Nanobody design against the UPF0235 protein D3876_05200

The target is D3876_05200, a UPF0235 family protein from Sphingomonas. The nanobody's site spans several strands and their neighbouring loops, a surface rich in arginine.

Target sequence: MAVWRADAKGITVSVRVTPRASRDAVLEPKGGWLPVRLRAPPVEGAANGALVRFLASALDLPRRDVMIRSGEAARLKHVRLEGDPERLAEALERLYRASP

Starting nanobody: QVQLQESGGGSVQPGGSLTLSCAASGYTSSIVANGWFRQAPGKENEGVAAILVKDGFTTYADSVKGRFTISRDNAKDTVYLRMNSLKPEDTAIYYCASEIDTDNLDSDWDYWGQGTQVTVSS

This is the structural model for those sequences.
Amino acid sequence: MAVWRADAKGITVSVRVTPRASRDAVLEPKGGWLPVRLRAPPVEGAANGALVRFLASALDLPRRDVMIRSGEAARLKHVRLEGDPERLAEALERLYRASP
Amino acid sequence: QVQLQESGGGSVQPGGSLTLSCAASGYTSSIVANGWFRQAPGKENEGVAAILVKDGFTTYADSVKGRFTISRDNAKDTVYLRMNSLKPEDTAIYYCASEIDTDNLDSDWDYWGQGTQVTVSS
Repeated sequence: MAVWRADAKGITVSVRVTPRASRDAVLEPKGGWLPVRLRAPPVEGAANGALVRFLASALDLPRRDVMIRSGEAARLKHVRLEGDPERLAEALERLYRASP
Repeated sequence: QVQLQESGGGSVQPGGSLTLSCAASGYTSSIVANGWFRQAPGKENEGVAAILVKDGFTTYADSVKGRFTISRDNAKDTVYLRMNSLKPEDTAIYYCASEIDTDNLDSDWDYWGQGTQVTVSS
């Protein structure tokens, strides 16, 4: 529960995005945020779009259920995920445990 | 370019309080986020707290949640870390960092202060 907060309708997670990576990945939490690497170019709109697509696909959510609540112009972002909070938390944990 | 200078570090007994400050100068209008980090002897650098400049959204490491508060005075371009209920485990060099609005993104924060020591011992 280090970097996300759950409620009845989903979770909110702090992520820090690094574009121009060799692959899309979620890394182990670094204190207050979840590092996320994206292949997208380092252009604000492309990175935000890539983040939404990556998380939606990786967490089996419709894109409309993945929203950047704040930090559109920053690498650090406050993201809302709508869905079953226990499933989402477990899925996020599997993603960063699978990353080297 | 941006320069960051921490202050407010020192020695305190367990249960005590300290407030760290990080004054930014230079091209400060470009700053979009600030963070505090710490490095204890023999440990990796870890994120403690971060704040988004535009809307004030904050996030905290679990180890400090409920005890530490990050805030920013936008008029002074100064970021604070108010530390309450300090424990010996909080002993570390504390660094402030900033992110700027730039299209040349890399994996690290853009600017760092030189650090201020916090020591919590009985």

Numbering runs sequentially along each chain, without an antibody scheme. All structures and binding effects here are computed, not measured. Each candidate carries swaps in the binder and is compared with the template, the best design so far.

Bearing L52I and S107L, the binder is predicted to bind about as strongly as the starting design, which remains the template. In CDR2, isoleucine covers the same target residues as leucine: S70, G71 and L76. In CDR3, L107 keeps serine's backbone hydrogen bond to target R16 and its packing on T18.

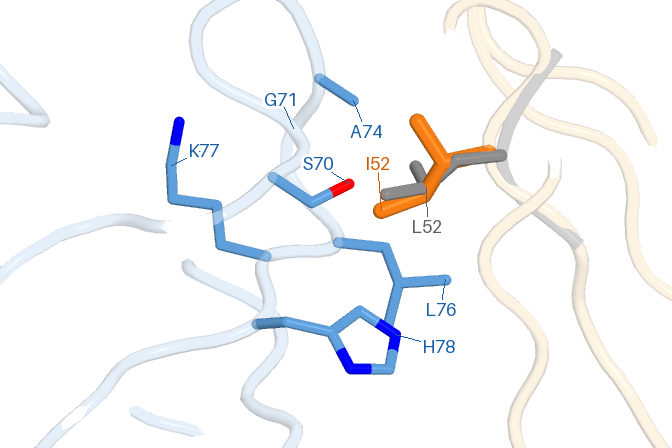
L52I beside target S70, G71 and L76, with the old side chain gray, the new one orange and target residues blue. Throughout, dashed lines are the polar contacts of just the one model drawn; the description keeps to bonds found in a majority of the models.

The F57S and W109Y candidate is predicted to perform far worse than the template. In the template, F57 of CDR2 rests on target H78, and W109 of CDR3 lies against target R16 and W33. The variant has no reliable pose, so I can only infer that shrinking both aromatics removes too much contact surface.

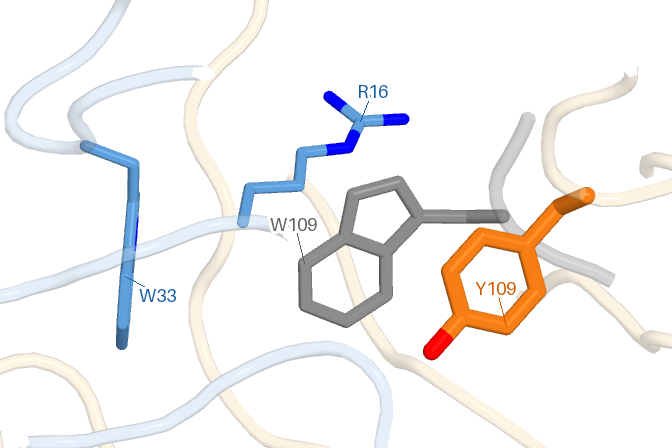
W109Y with target R16 and W33.

With S107D and W109E, predicted recognition of the target is far poorer, and the binder cannot be placed with confidence. Acids might seem suited to an arginine-rich site, but glutamate cannot reproduce the broad face that W109 offers target R16 and W33.

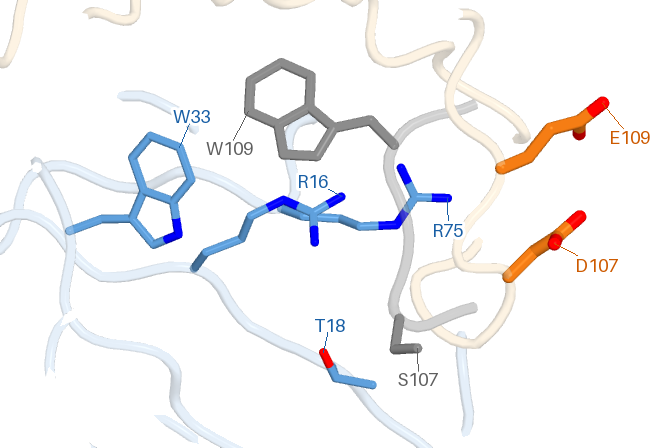
W109E and S107D laid onto the template's pose, near target R16, T18, W33 and R75.

Set against the template, F57H with D110R comes out far worse in the prediction, again without a trustworthy pose. Histidine is a more polar partner for target H78, while arginine puts a positive charge where the binder's D110 formed a salt bridge with target R75. Either could be costly.

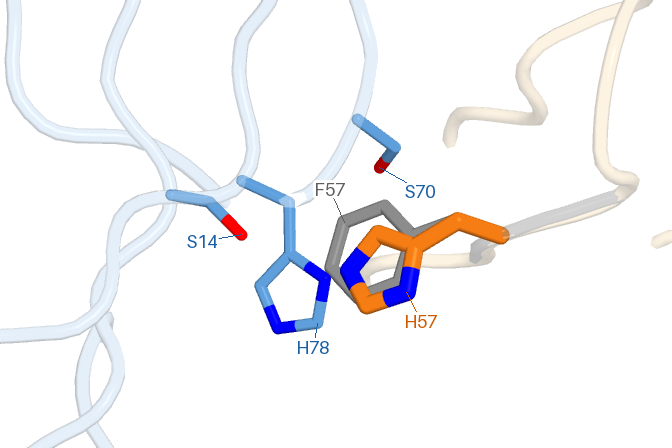
F57H laid onto the template's pose, near target S14, S70 and H78.

T59N with W109L is predicted to weaken binding greatly. The binder's T59, in CDR2, packs on target S14 and hydrogen-bonds to both S14 and the G32 backbone. Asparagine may not reproduce that geometry, and leucine lacks tryptophan's flat ring, but no dependable pose emerges to check either idea.

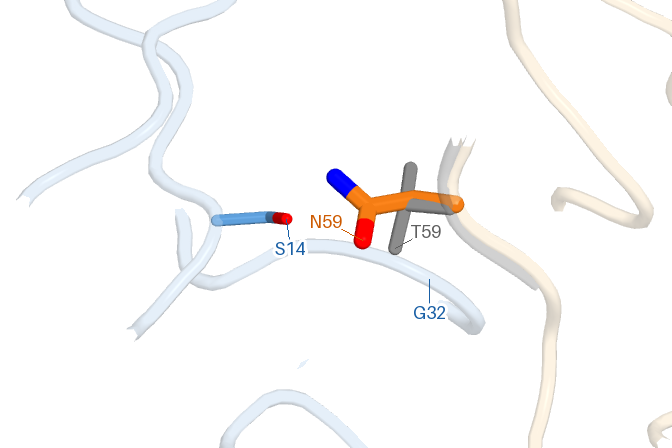
T59N laid onto the template's pose, near target S14 and G32.

With F57W and S107D installed, the nanobody is expected to be a better binder, and it becomes the template. W57 still packs on target H78, now with a larger ring. D107 keeps the backbone bond to target R16 and adds a hydrogen bond to T18 and a salt bridge with R37. Those additions plausibly help, though the swaps share the credit. The result also suggests that W109E was the liability when it accompanied S107D.

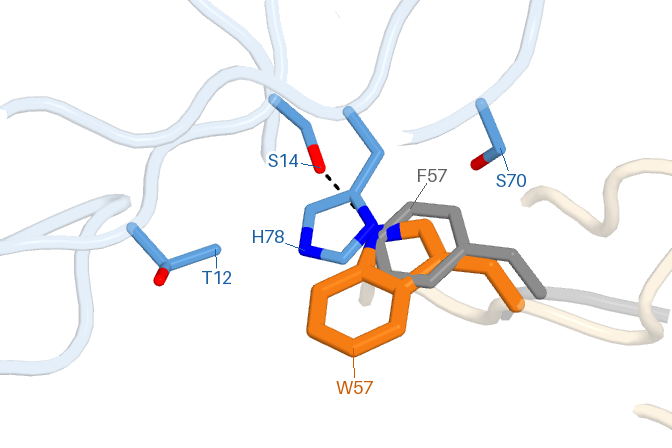
F57W with target S14, S70 and H78.

Bearing L52F and D101L, the binder is predicted to bind far less strongly, and its pose is uncertain. D101, in CDR3, only grazes target A73, whereas L52 sits against target S70, G71 and L76. I therefore suspect the bulkier ring at 52.

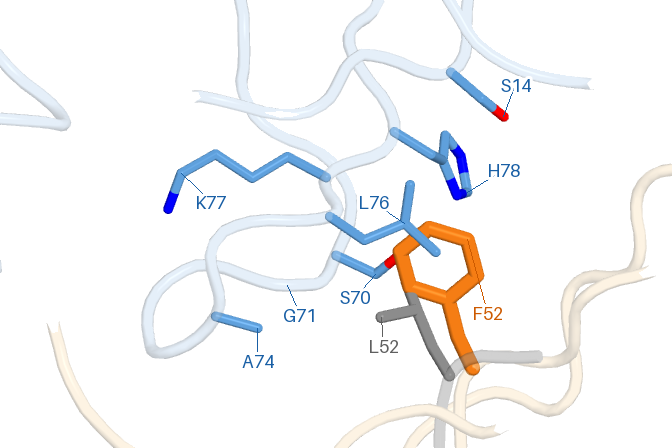
L52F with target S70, G71, L76 and H78.

The V32T and D106S candidate is predicted to outperform the template and takes its place. In CDR1, T32 packs on target A74 as valine did, and in CDR3, S106 keeps the backbone hydrogen bond to target R75. Elsewhere, the binder's E99 loses its salt bridge with target R75, and L105 and D107 lose packing on target P19 and T18, respectively. The contacts do not explain the gain.

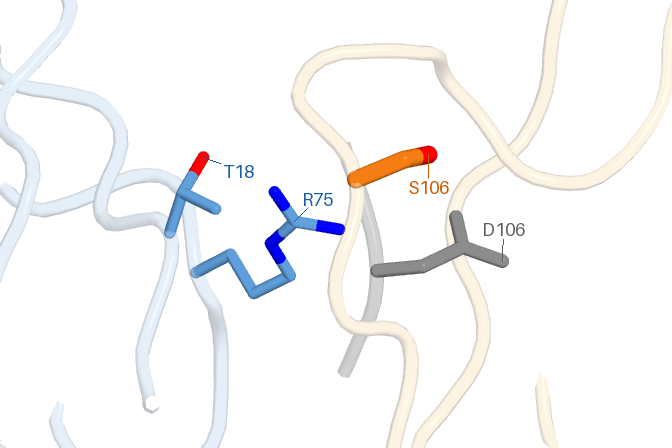
D106S with target T18 and R75.

With W57S and D107L, predicted recognition is far poorer, and no convincing pose remains. Serine removes the ring that, in this template, both packs on and hydrogen-bonds to target H78. Leucine cannot make aspartate's side-chain bonds to target T18 and R37. Leucine was tolerated at 107 earlier, but there it replaced serine, with no salt bridge to lose.

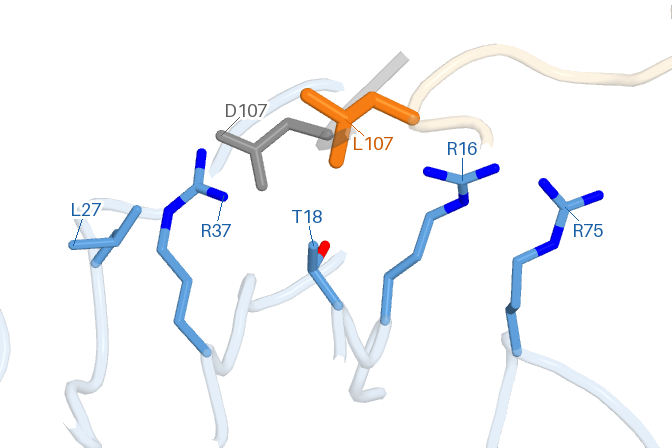
D107L with target R16, T18 and R37.

Compared with the template, D107E with W109F comes out worse in the prediction. E107 keeps the bonds to target R16, T18 and R37, F109 still lies on target R16 and W33, and the binder's W57 gains packing on target S70. With the partners preserved, the cause is unclear; a smaller ring or a longer, more flexible acid may fit them less well.

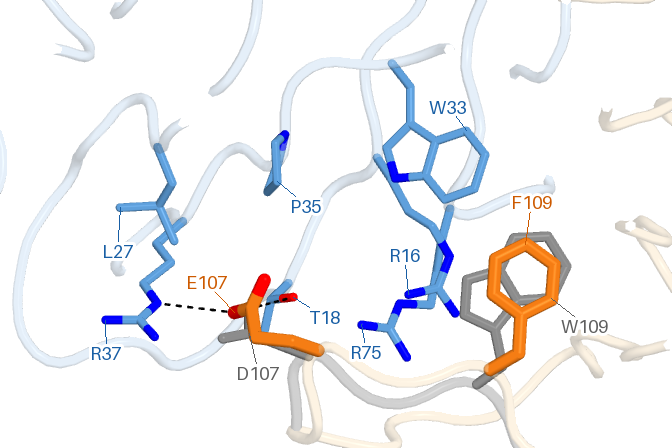
D107E and W109F with target R16, T18, W33 and R37.

D107G with D108N is predicted to weaken binding sharply. Both CDR3 positions keep their backbone bonds to target R16, but glycine gives up the links to T18 and R37, and the binder's T32 leaves target A74. Salt bridges from its E99 and D110 to target R75 appear without rescuing it. Removing two negative charges from this basic site is a likely cost.

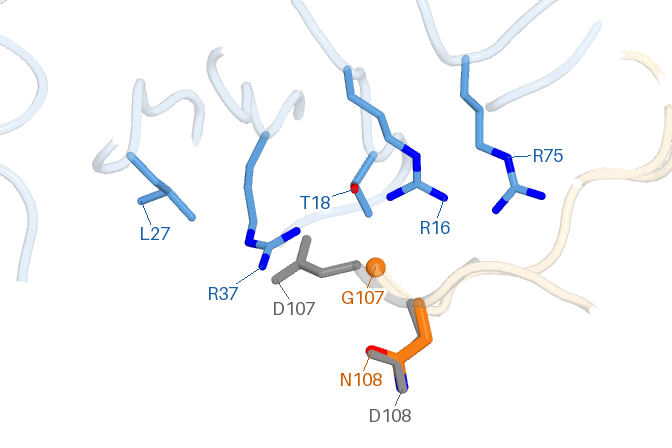
D107G and D108N with target R16, T18 and R37.

With L52M and D55G installed, the nanobody is expected to be a much inferior binder. Methionine keeps target L76 but loses S70 and G71, and glycine drops the hydrogen bond from D55 to target S70. The binder's T32 also leaves target A74. CDR2 seems to loosen its hold, despite CDR3 gaining contacts with target P19 and R75.

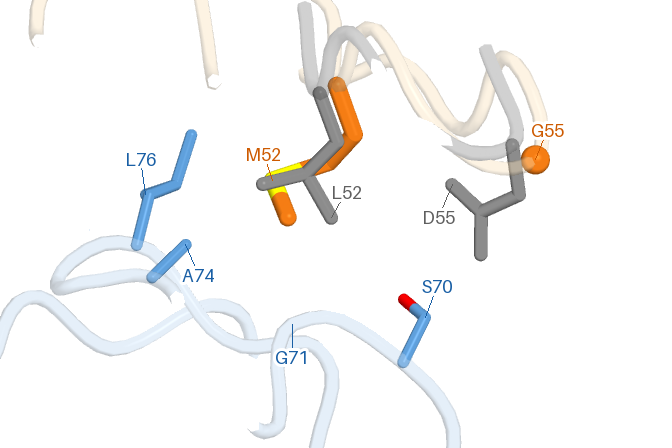
L52M and D55G with target S70, G71 and L76.

Bearing A33V and L105N, the binder is predicted to bind more strongly, and both swaps enter the template. In CDR1, V33 packs on target L76, which alanine hardly reached. In CDR3, leucine's packing on target R20 gives way to asparagine's light brush with T18, P19 and R20. The binder's T102 now settles on target A74 and R75, while its T32 leaves A74 and its E99 loses a hydrogen bond to the R75 backbone. Better filling around L76 may contribute, as may the altered CDR3 contacts.

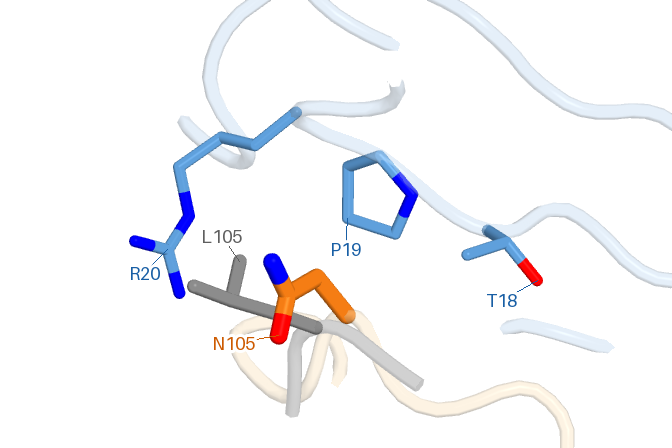
L105N with target T18, P19 and R20.

The L52F and T102G candidate is predicted to perform far worse than the template. Phenylalanine keeps target G71 and L76 and reaches K77 and H78, but leaves S70. Glycine trades threonine's packing on target A74 and R75 for a backbone hydrogen bond with A73. The added contacts apparently do not repay the lost fit.

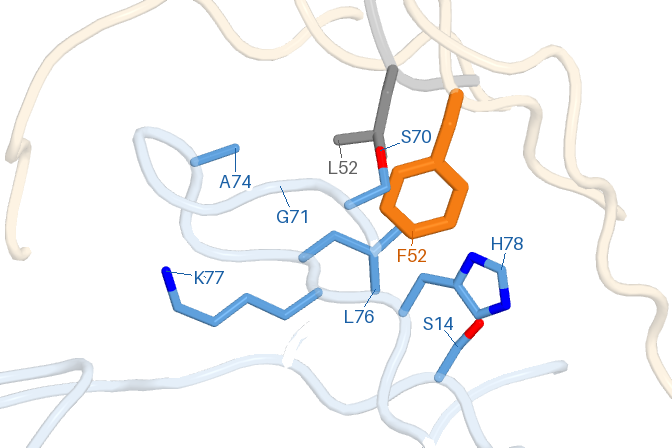
L52F with target G71, L76, K77 and H78.

With D55E and T58V, predicted recognition is essentially intact, and the template stays. E55 packs on target S70 instead of hydrogen-bonding to it, and V58 loses threonine's marginal contact with target H78. That particular hydrogen bond seems dispensable, at least while a side chain still meets S70.

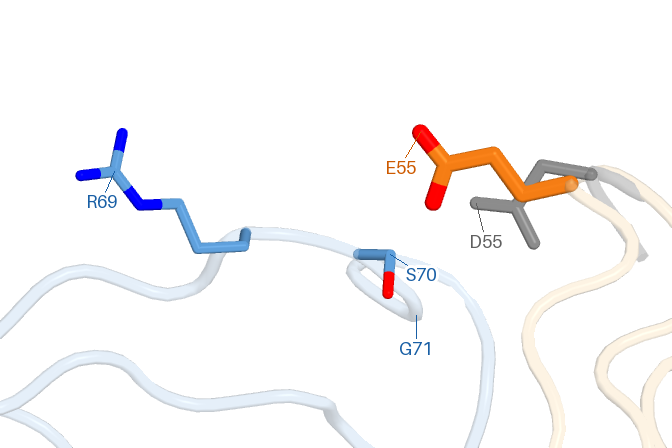
D55E with target R69, S70 and G71.

Relative to the template, D107Y with W109Y comes out far worse in the prediction. Y107 keeps the backbone bond to target R16 and packs on T18, but loses the T18 hydrogen bond and the R37 salt bridge. Y109 still meets target R16 and W33, while the binder's T102 comes off target A74 and R75. A few contacts form elsewhere, yet aromatic bulk appears a poor substitute for the acid.

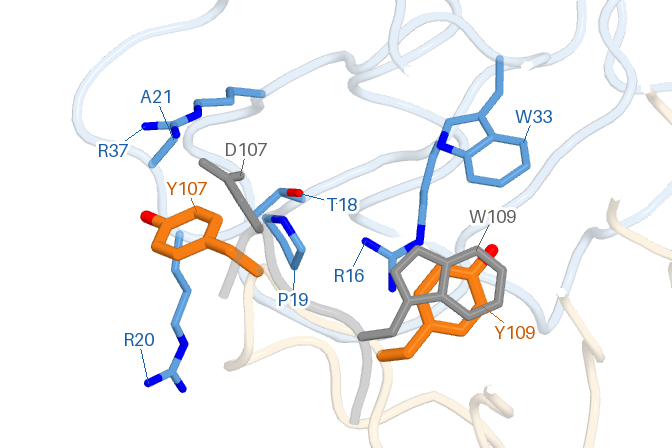
D107Y and W109Y with target R16, T18, W33 and R37.

L52F with D101E is predicted to weaken binding greatly. F52 keeps all of leucine's partners and adds target K77 and H78, and E101 packs on target A73, where aspartate only skimmed R75. Other contacts come and go: notably, the binder's A50, T59 and T102 lose their packing on target W33, hydrogen bond to S14 and packing on A74, respectively. Since L52F fares badly with every partner swap tried, I infer that the ring disturbs how the binder sits.

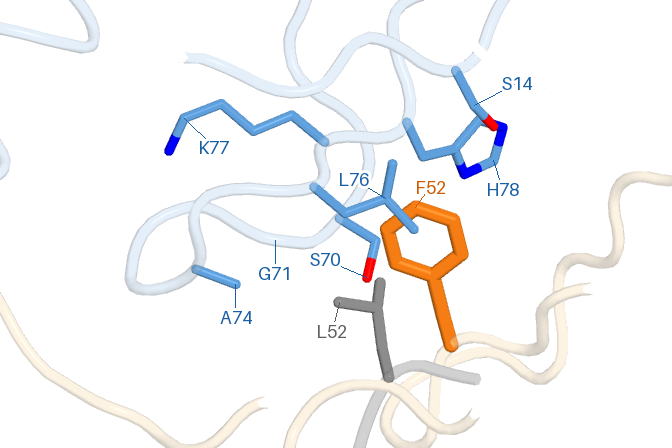
L52F with target S70, G71, L76, K77 and H78.

The best design overall carries V32T, A33V, F57W, L105N, D106S and S107D. It is predicted to bind far better than the starting nanobody, with a confidently modelled interface.

Final nanobody: QVQLQESGGGSVQPGGSLTLSCAASGYTSSITVNGWFRQAPGKENEGVAAILVKDGWTTYADSVKGRFTISRDNAKDTVYLRMNSLKPEDTAIYYCASEIDTDNNSDDWDYWGQGTQVTVSS

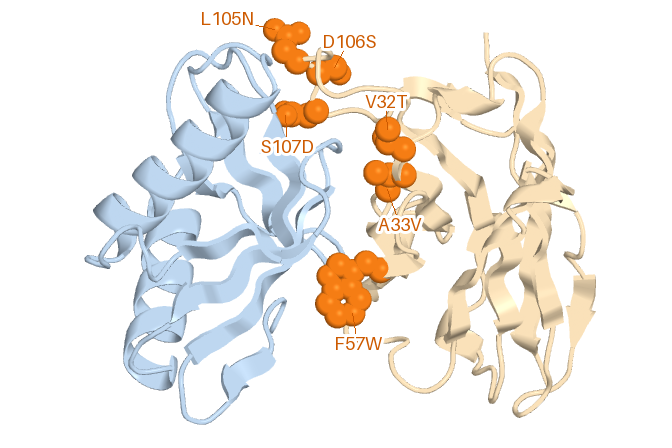
The final complex, with the target pale blue, the binder pale orange and side chains that differ from the start as orange spheres.

Although paired swaps make individual preferences inferences, the predictions favor aromatic and aliphatic packing supported by well-placed acids. In CDR3, they favor tryptophan at 109 against target R16 and W33, and aspartate at 107 to reach target T18 and R37. The best design also keeps E99 paired with target R16 and R75, T102 on target A74 and R75, and backbone bonds from CDR3 to both arginines.

In CDR1 and CDR2, they favor valine at 33 and leucine or isoleucine at 52 around target L76, a large aromatic at 57 on target H78, and threonine at 59 by target S14. Framework F37 and CDR2 A50 help enclose target W33. They argue against phenylalanine or methionine at 52, smaller residues at 57 or 109, and giving up the acid at 107, even when new contacts appear in exchange.